# Side-chain substitutions in a minibinder against a Halanaerobiaceae nucleotidyltransferase domain protein

The target is a polymerase beta nucleotidyltransferase domain-containing protein from Halanaerobiaceae.

Target sequence: MQLSKEMINKIEKVLRERNVSKASIFGSYARGDASDNSDIDLLIEPAKKSLFEIAGIKMDLEKALDKEFDVLTYNGLNYSRDAEFKEGVLKEHMIII

Starting binder sequence: QRLRRDDISLARRVAKKLEGLIAATEDPERRRILQWVRQAVLQFLAIYSKGDESADFYAERRRARRAFVLEILDLLENQ

The predicted pose of the binder on its target:
Amino acid sequence: MQLSKEMINKIEKVLRERNVSKASIFGSYARGDASDNSDIDLLIEPAKKSLFEIAGIKMDLEKALDKEFDVLTYNGLNYSRDAEFKEGVLKEHMIII
Amino acid sequence: QRLRRDDISLARRVAKKLEGLIAATEDPERRRILQWVRQAVLQFLAIYSKGDESADFYAERRRARRAFVLEILDLLENQ
């Protein structure tokens, strides 16, 4: 299962309202193997390095799409110190902004 | 390996710092965000407090959430 055009448009709208200019989908929705229960995995570059900004983006997305989101930043990939995970995310990600 | 010993002690300190921030925050939306972030840190501690990463075989979801918590620890340490 992949994201519909309507869902992608809703995600883009929320992110633009938050001044996010770089965003990708990763995980099961990027691979096309998502189920109805799958979270949407989103990689972003937030406009502000703030827990309130990151958490606010997640909450706005969940409200707009009525689905769970895992929101990750490029900075968070680096702080994970999980090179295999970082490489996997960056290989599979699907650019939406 | 991917977690350092200091990450666990930092997470404990950050959980206490979040408790104080929640008590000091009057705005309901910000307070709810802080409570939610504290829950994420507590879940991280429940999973990783013994330093054993073998259970982290793991769904991509768990690795993404670990990365989020590690970023939060950095943001709160540096602010």

All structures and binding effects described here are predicted by computation, and none is measured in the laboratory.

1. The starting binder is the initial template, the design against which mutants are compared. The substitution p.Glu71Gln alters a helix 3 glutamate that hydrogen-bonds to target Thr73 and lies against Gly76. The mutant ranks about level, and the template stands. Glutamine keeps the Thr73 bond and also bonds to the target backbone at Val71 and Thr73, suggesting that the charge is dispensable.

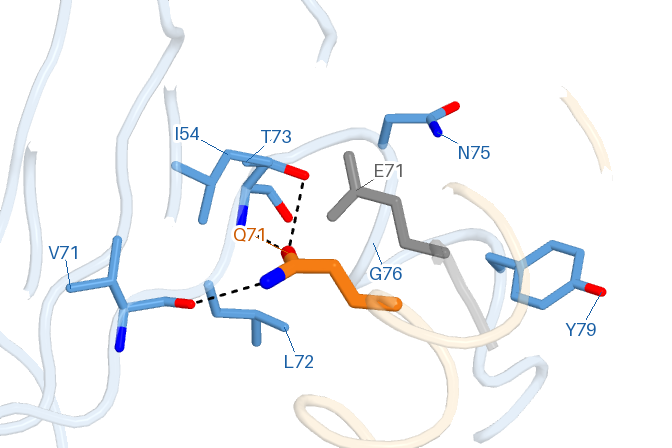
The p.Glu71Gln site near target Val71, Thr73 and Gly76, with the old side chain gray, the new one orange and target residues blue. Each close-up shows one of several predicted models, with close polar atoms joined by dashes; some don't hold up in repeat predictions, and the text doesn't count them.

2. In helix 3, p.Glu60Asn replaces a residue that forms a salt bridge with target Arg31 but also sits near the acidic Asp41 and Glu92. The ranking is essentially unchanged, so Glu60 stays. Asparagine only grazes the target, and the lost attraction may be offset by relief from repulsion.

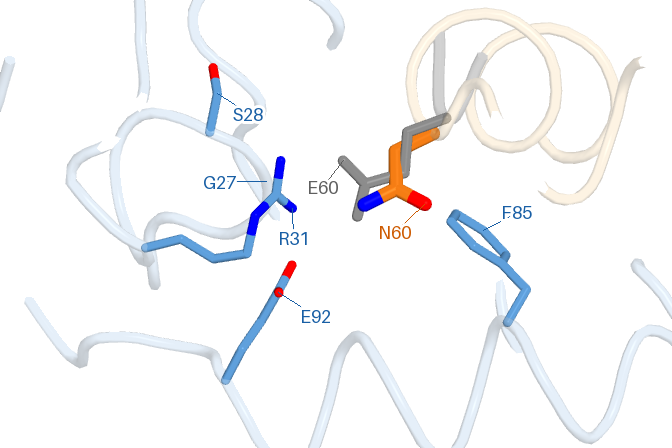
Position 60 in p.Glu60Asn, with target Arg31 and Glu92.

3. Arg32, in helix 2, makes only glancing contact with target Met59. Its substitution, p.Arg32Ile, ranks far worse. No reliable complex is predicted, and so slight an original contact does not explain the loss.

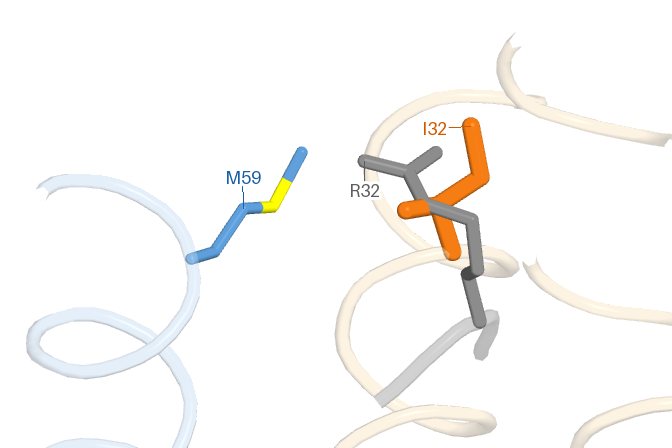
The p.Arg32Ile substitution beside target Met59.

4. This mutant combines p.Arg30Ile, p.Glu71Val and p.Leu76Ile. In the template, Arg30 rests on target Phe52, Glu71 bonds to Thr73, and Leu76 meets Leu51. The combination is expected to reduce affinity sharply, and its binding mode is uncertain. Valine cannot supply a side-chain hydrogen bond, but no single substitution can be blamed.

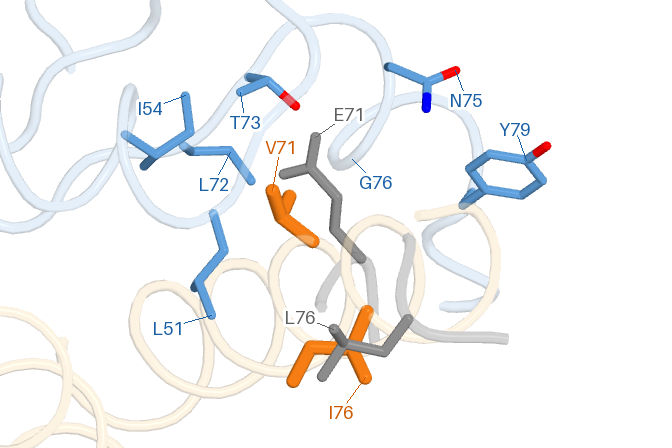
The p.Glu71Val and p.Leu76Ile sites, with target Thr73 and Leu51.

5. With p.Ala67Tyr, a small helix 3 residue touching target Ser80 becomes a large aromatic one. The mutant ranks worse. Tyrosine retains Ser80, reaches Phe85 and hydrogen-bonds to Asp82 on the target, so added contacts are no guarantee of improvement. The rigid ring may fit this space awkwardly.

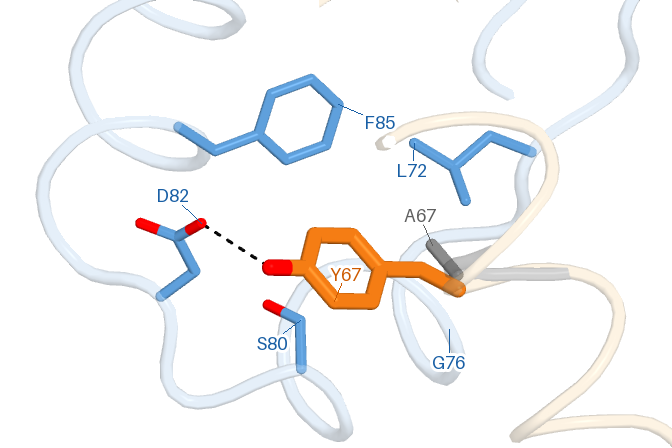
The p.Ala67Tyr substitution among target Ser80, Asp82 and Phe85.

6. Here p.Ile33Val, p.Arg61Met and p.Ile72Tyr enter together. Ile33 in helix 2 contacts target Phe52, Ala55 and Met59, while in helix 3 Arg61 pairs with Asp39 and Ile72 touches Leu51. The result ranks far below the template, with no dependable placement on the target. Disturbed hydrophobic packing and a lost salt bridge are plausible causes that cannot be separated.

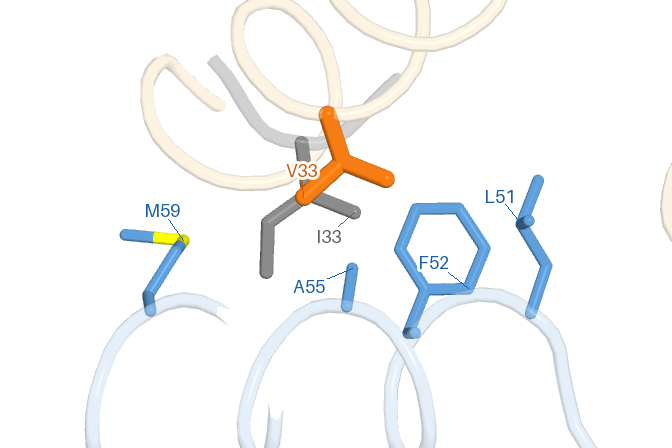
The p.Ile33Val site facing target Phe52, Ala55 and Met59.

7. The single substitution p.Arg61Leu replaces the arginine paired with target Asp39. A reduction in affinity is expected. Leucine merely brushes target Asp39 and Asp70, and a nonpolar side chain probably has little to offer this acidic patch.

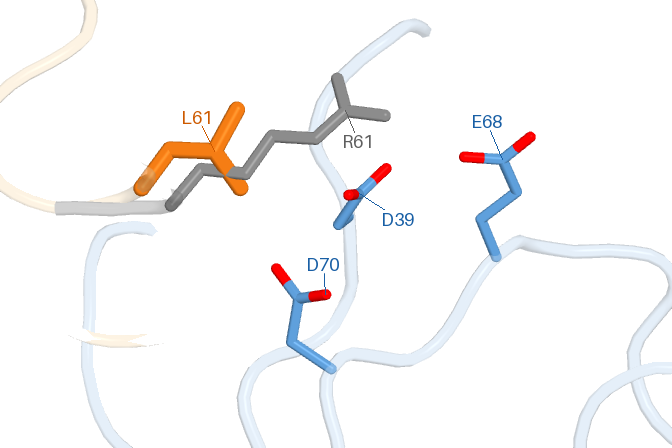
Position 61 in p.Arg61Leu, with target Asp39, Glu68 and Asp70.

8. In helix 2, p.Glu29Arg reverses the charge of a residue with no consistent target contact. This mutant ranks better and becomes the template. Arg29 forms a salt bridge with target Asp60, which apparently outweighs its proximity to the target's positive Arg18. Binder Arg32 also settles against target Met59, and binder Leu75 against Ser50.

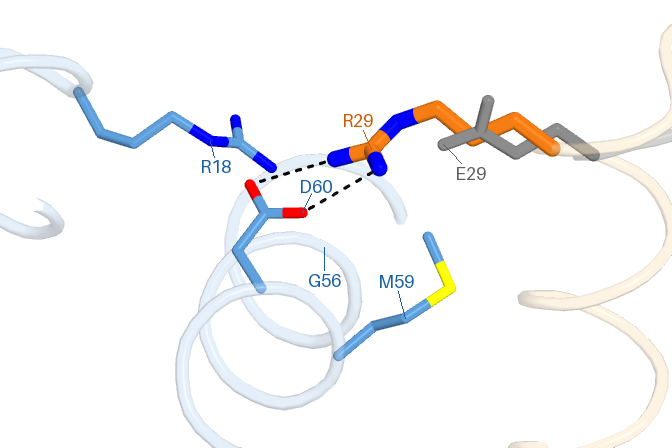
The p.Glu29Arg substitution near target Arg18 and Asp60.

9. The substitution p.Trp36Phe concerns a helix 2 tryptophan that touches target Ala55 and Lys58 in the starting design but has no persistent partner in the present template. It is expected to enhance affinity and is carried forward. Phenylalanine lies against target Lys58 and Met59, where the smaller ring seems to seat more readily. Elsewhere, binder Arg61 gains a salt bridge to target Glu68, and binder Phe68 reaches Ala55.

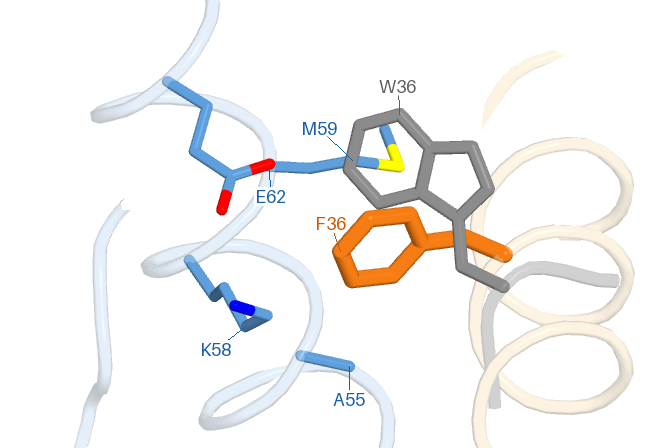
Position 36 in p.Trp36Phe, with target Lys58 and Met59.

10. Leu10 lies in helix 1 and makes no lasting target contact. Exchanging it for its isomer, p.Leu10Ile, leaves the ranking much the same and is not adopted. Isoleucine likewise stays clear of the target, as fits a conservative change outside the interface.

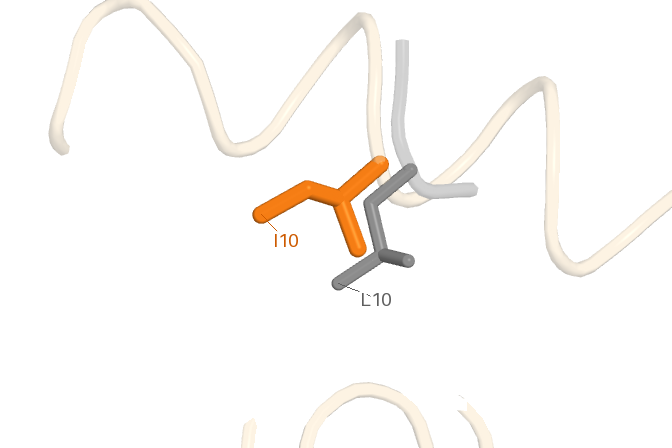
The p.Leu10Ile site, with no target residue near enough to draw.

11. This mutant carries p.Pro28Ala, p.Arg61Lys and p.Ala64Arg. Pro28 in helix 2 has no regular partner, whereas in helix 3 Arg61 pairs with target Asp39 and Glu68, and Ala64 touches Asp70. Together they rank worse. Ala28 remains out of contact, Lys61 preserves the salt bridges, and Arg64 bridges to target Asp41 and Asp70 while meeting Phe26 and Phe85. These seemingly favorable contacts leave the decline unexplained.

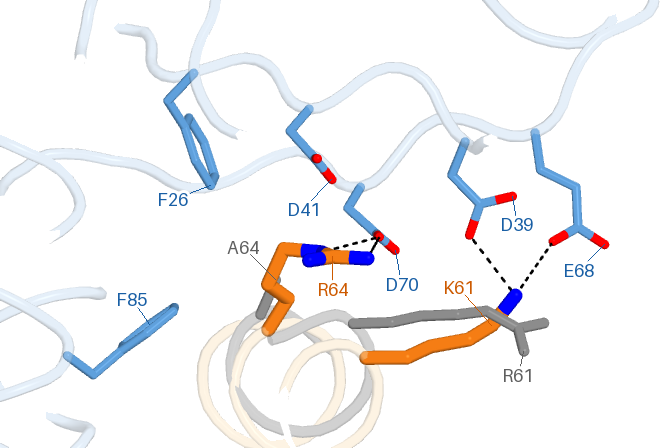
The p.Ala64Arg and p.Arg61Lys sites near target Asp39, Asp41, Glu68 and Asp70.

12. In p.Leu75Asn, a helix 3 leucine lying against target Ser50 and Leu51 gives way to a polar amide. Affinity is expected to fall steeply. Asparagine holds no stable contact, which suggests that this edge of the interface depends on nonpolar packing.

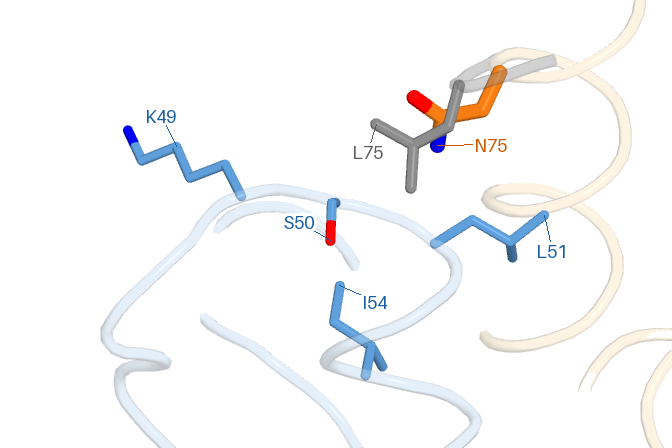
The p.Leu75Asn substitution beside target Ser50 and Leu51.

13. Glu71, which in this template hydrogen-bonds to target Thr73 and Asn75, is replaced through p.Glu71Trp. The mutant ranks far worse, and no credible complex emerges. Unlike glutamine, the bulky indole probably cannot reproduce the bonding to Thr73.

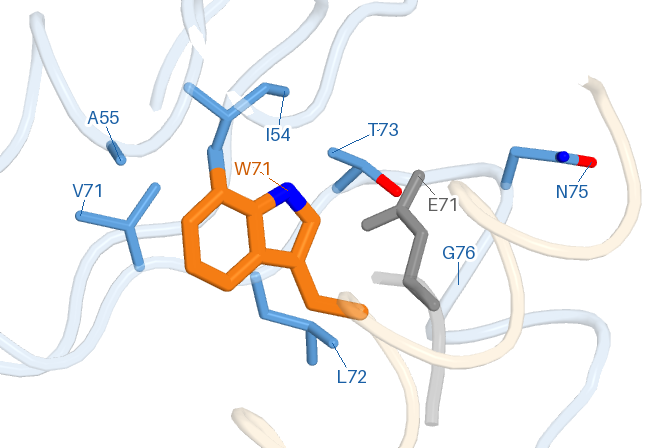
Position 71 in p.Glu71Trp, with target Thr73, Asn75 and Gly76.

14. The substitution p.Leu70Glu places a charge where a helix 3 leucine rests against target Tyr79. It is expected to reduce affinity. Glutamate only skims target Tyr79 and Ser80, and the salt bridges from binder Asp7 to target Arg81 and binder Arg29 to target Asp60 disappear. Poorer cover of the aromatic ring may unsettle the wider interface.

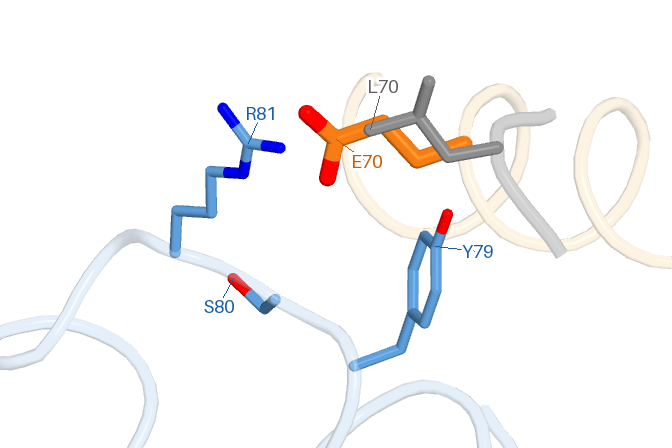
The p.Leu70Glu substitution near target Tyr79 and Ser80.

15. Next, p.Arg30Glu, p.Glu60Ala and p.Glu71Leu are combined, altering residues that engage target Phe52, Arg31 and Thr73, respectively. The ranking is much worse, and the binder cannot be placed with confidence. Since asparagine is tolerated at position 60, suspicion falls more on positions 30 and 71, although none of these substitutions is tested alone.

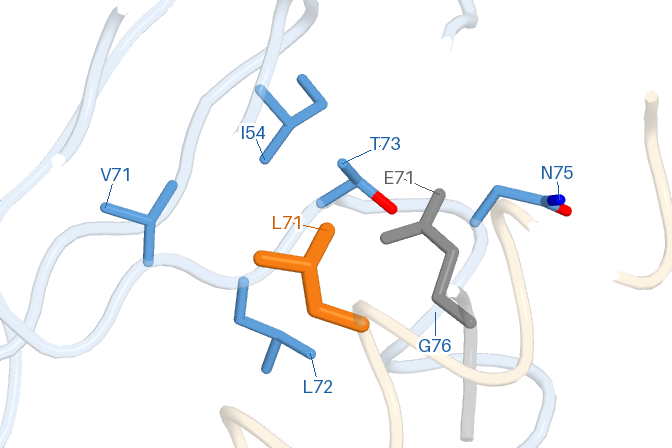
The p.Glu71Leu site, with target Thr73, Asn75 and Gly76.

16. With p.Glu71Phe, an aromatic ring replaces the carboxylate bonded to target Thr73 and Asn75. A large loss of affinity is expected, and the binding geometry is unresolved. As with tryptophan, added bulk and lost hydrogen bonds are both likely causes.

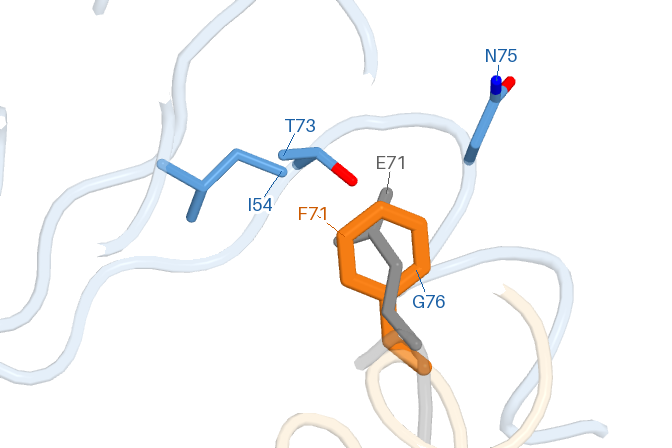
Position 71 in p.Glu71Phe, with target Ile54, Thr73 and Asn75.

17. This mutant joins p.Asp6Glu, p.Ala67Gln and p.Leu76Ile. Asp6 in helix 1 has no settled contact, Ala67 lightly touches target Leu72, Gly76 and Ser80, and Leu76 meets Leu51. It ranks better and becomes the template. Glu6 remains unengaged and Ile76 keeps Leu51, while Gln67 lies against target Leu72 and Phe85 and hydrogen-bonds to Ser80. A flexible amide may fit here more easily than tyrosine, but the gain belongs to the combination.

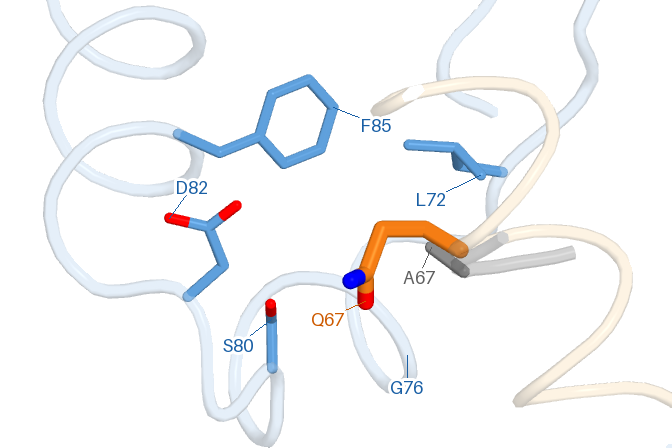
The p.Ala67Gln substitution among target Leu72, Ser80 and Phe85.

The best design overall is mutant 17, which carries p.Asp6Glu, p.Glu29Arg, p.Trp36Phe, p.Ala67Gln and p.Leu76Ile. It ranks far better than the starting binder, and its interface is predicted with confidence.

Final binder sequence: QRLRREDISLARRVAKKLEGLIAATEDPRRRRILQFVRQAVLQFLAIYSKGDESADFYAERRRARRQFVLEILDLIENQ

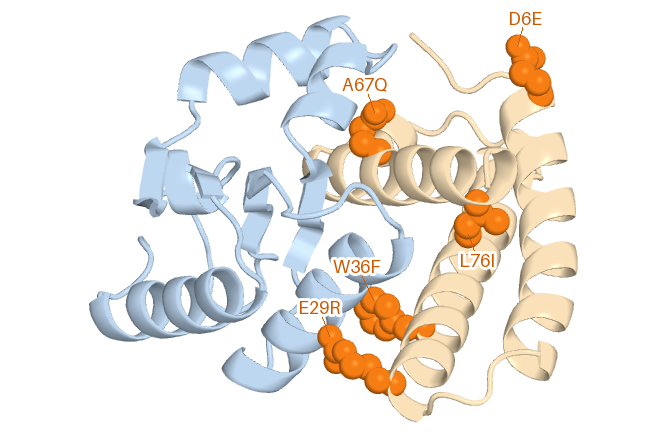
The final complex, with the target pale blue, the binder pale orange and side chains that differ from the start as orange spheres.

The predictions favor a binder that covers the target's helical face from Leu51 to Met59 with hydrophobic side chains. Binder Ile33, Leu34, Phe68, Ile72 and Ile76 serve this purpose, and phenylalanine is preferred to tryptophan at position 36. Leucine suits positions 70 and 75, beside target Tyr79 and Ser50 respectively.

Around this face, the models favor positive charge opposite the target's acidic residues: Arg29 for Asp60, Arg61 for Asp39, and the untested Arg63, Arg65 and Arg66 for the patches around Asp70 and Asp82. Binder position 71 appears to need a hydrogen-bonding glutamate or glutamine for target Thr73. Glutamine at position 67 suits target Ser80, though it is tested only in combination.

The predictions argue against aromatic residues at binder position 71, tyrosine at 67, leucine at 61, isoleucine at 32, and polar replacements for the leucines at 70 and 75. They also caution against judging a substitution by its added contacts alone.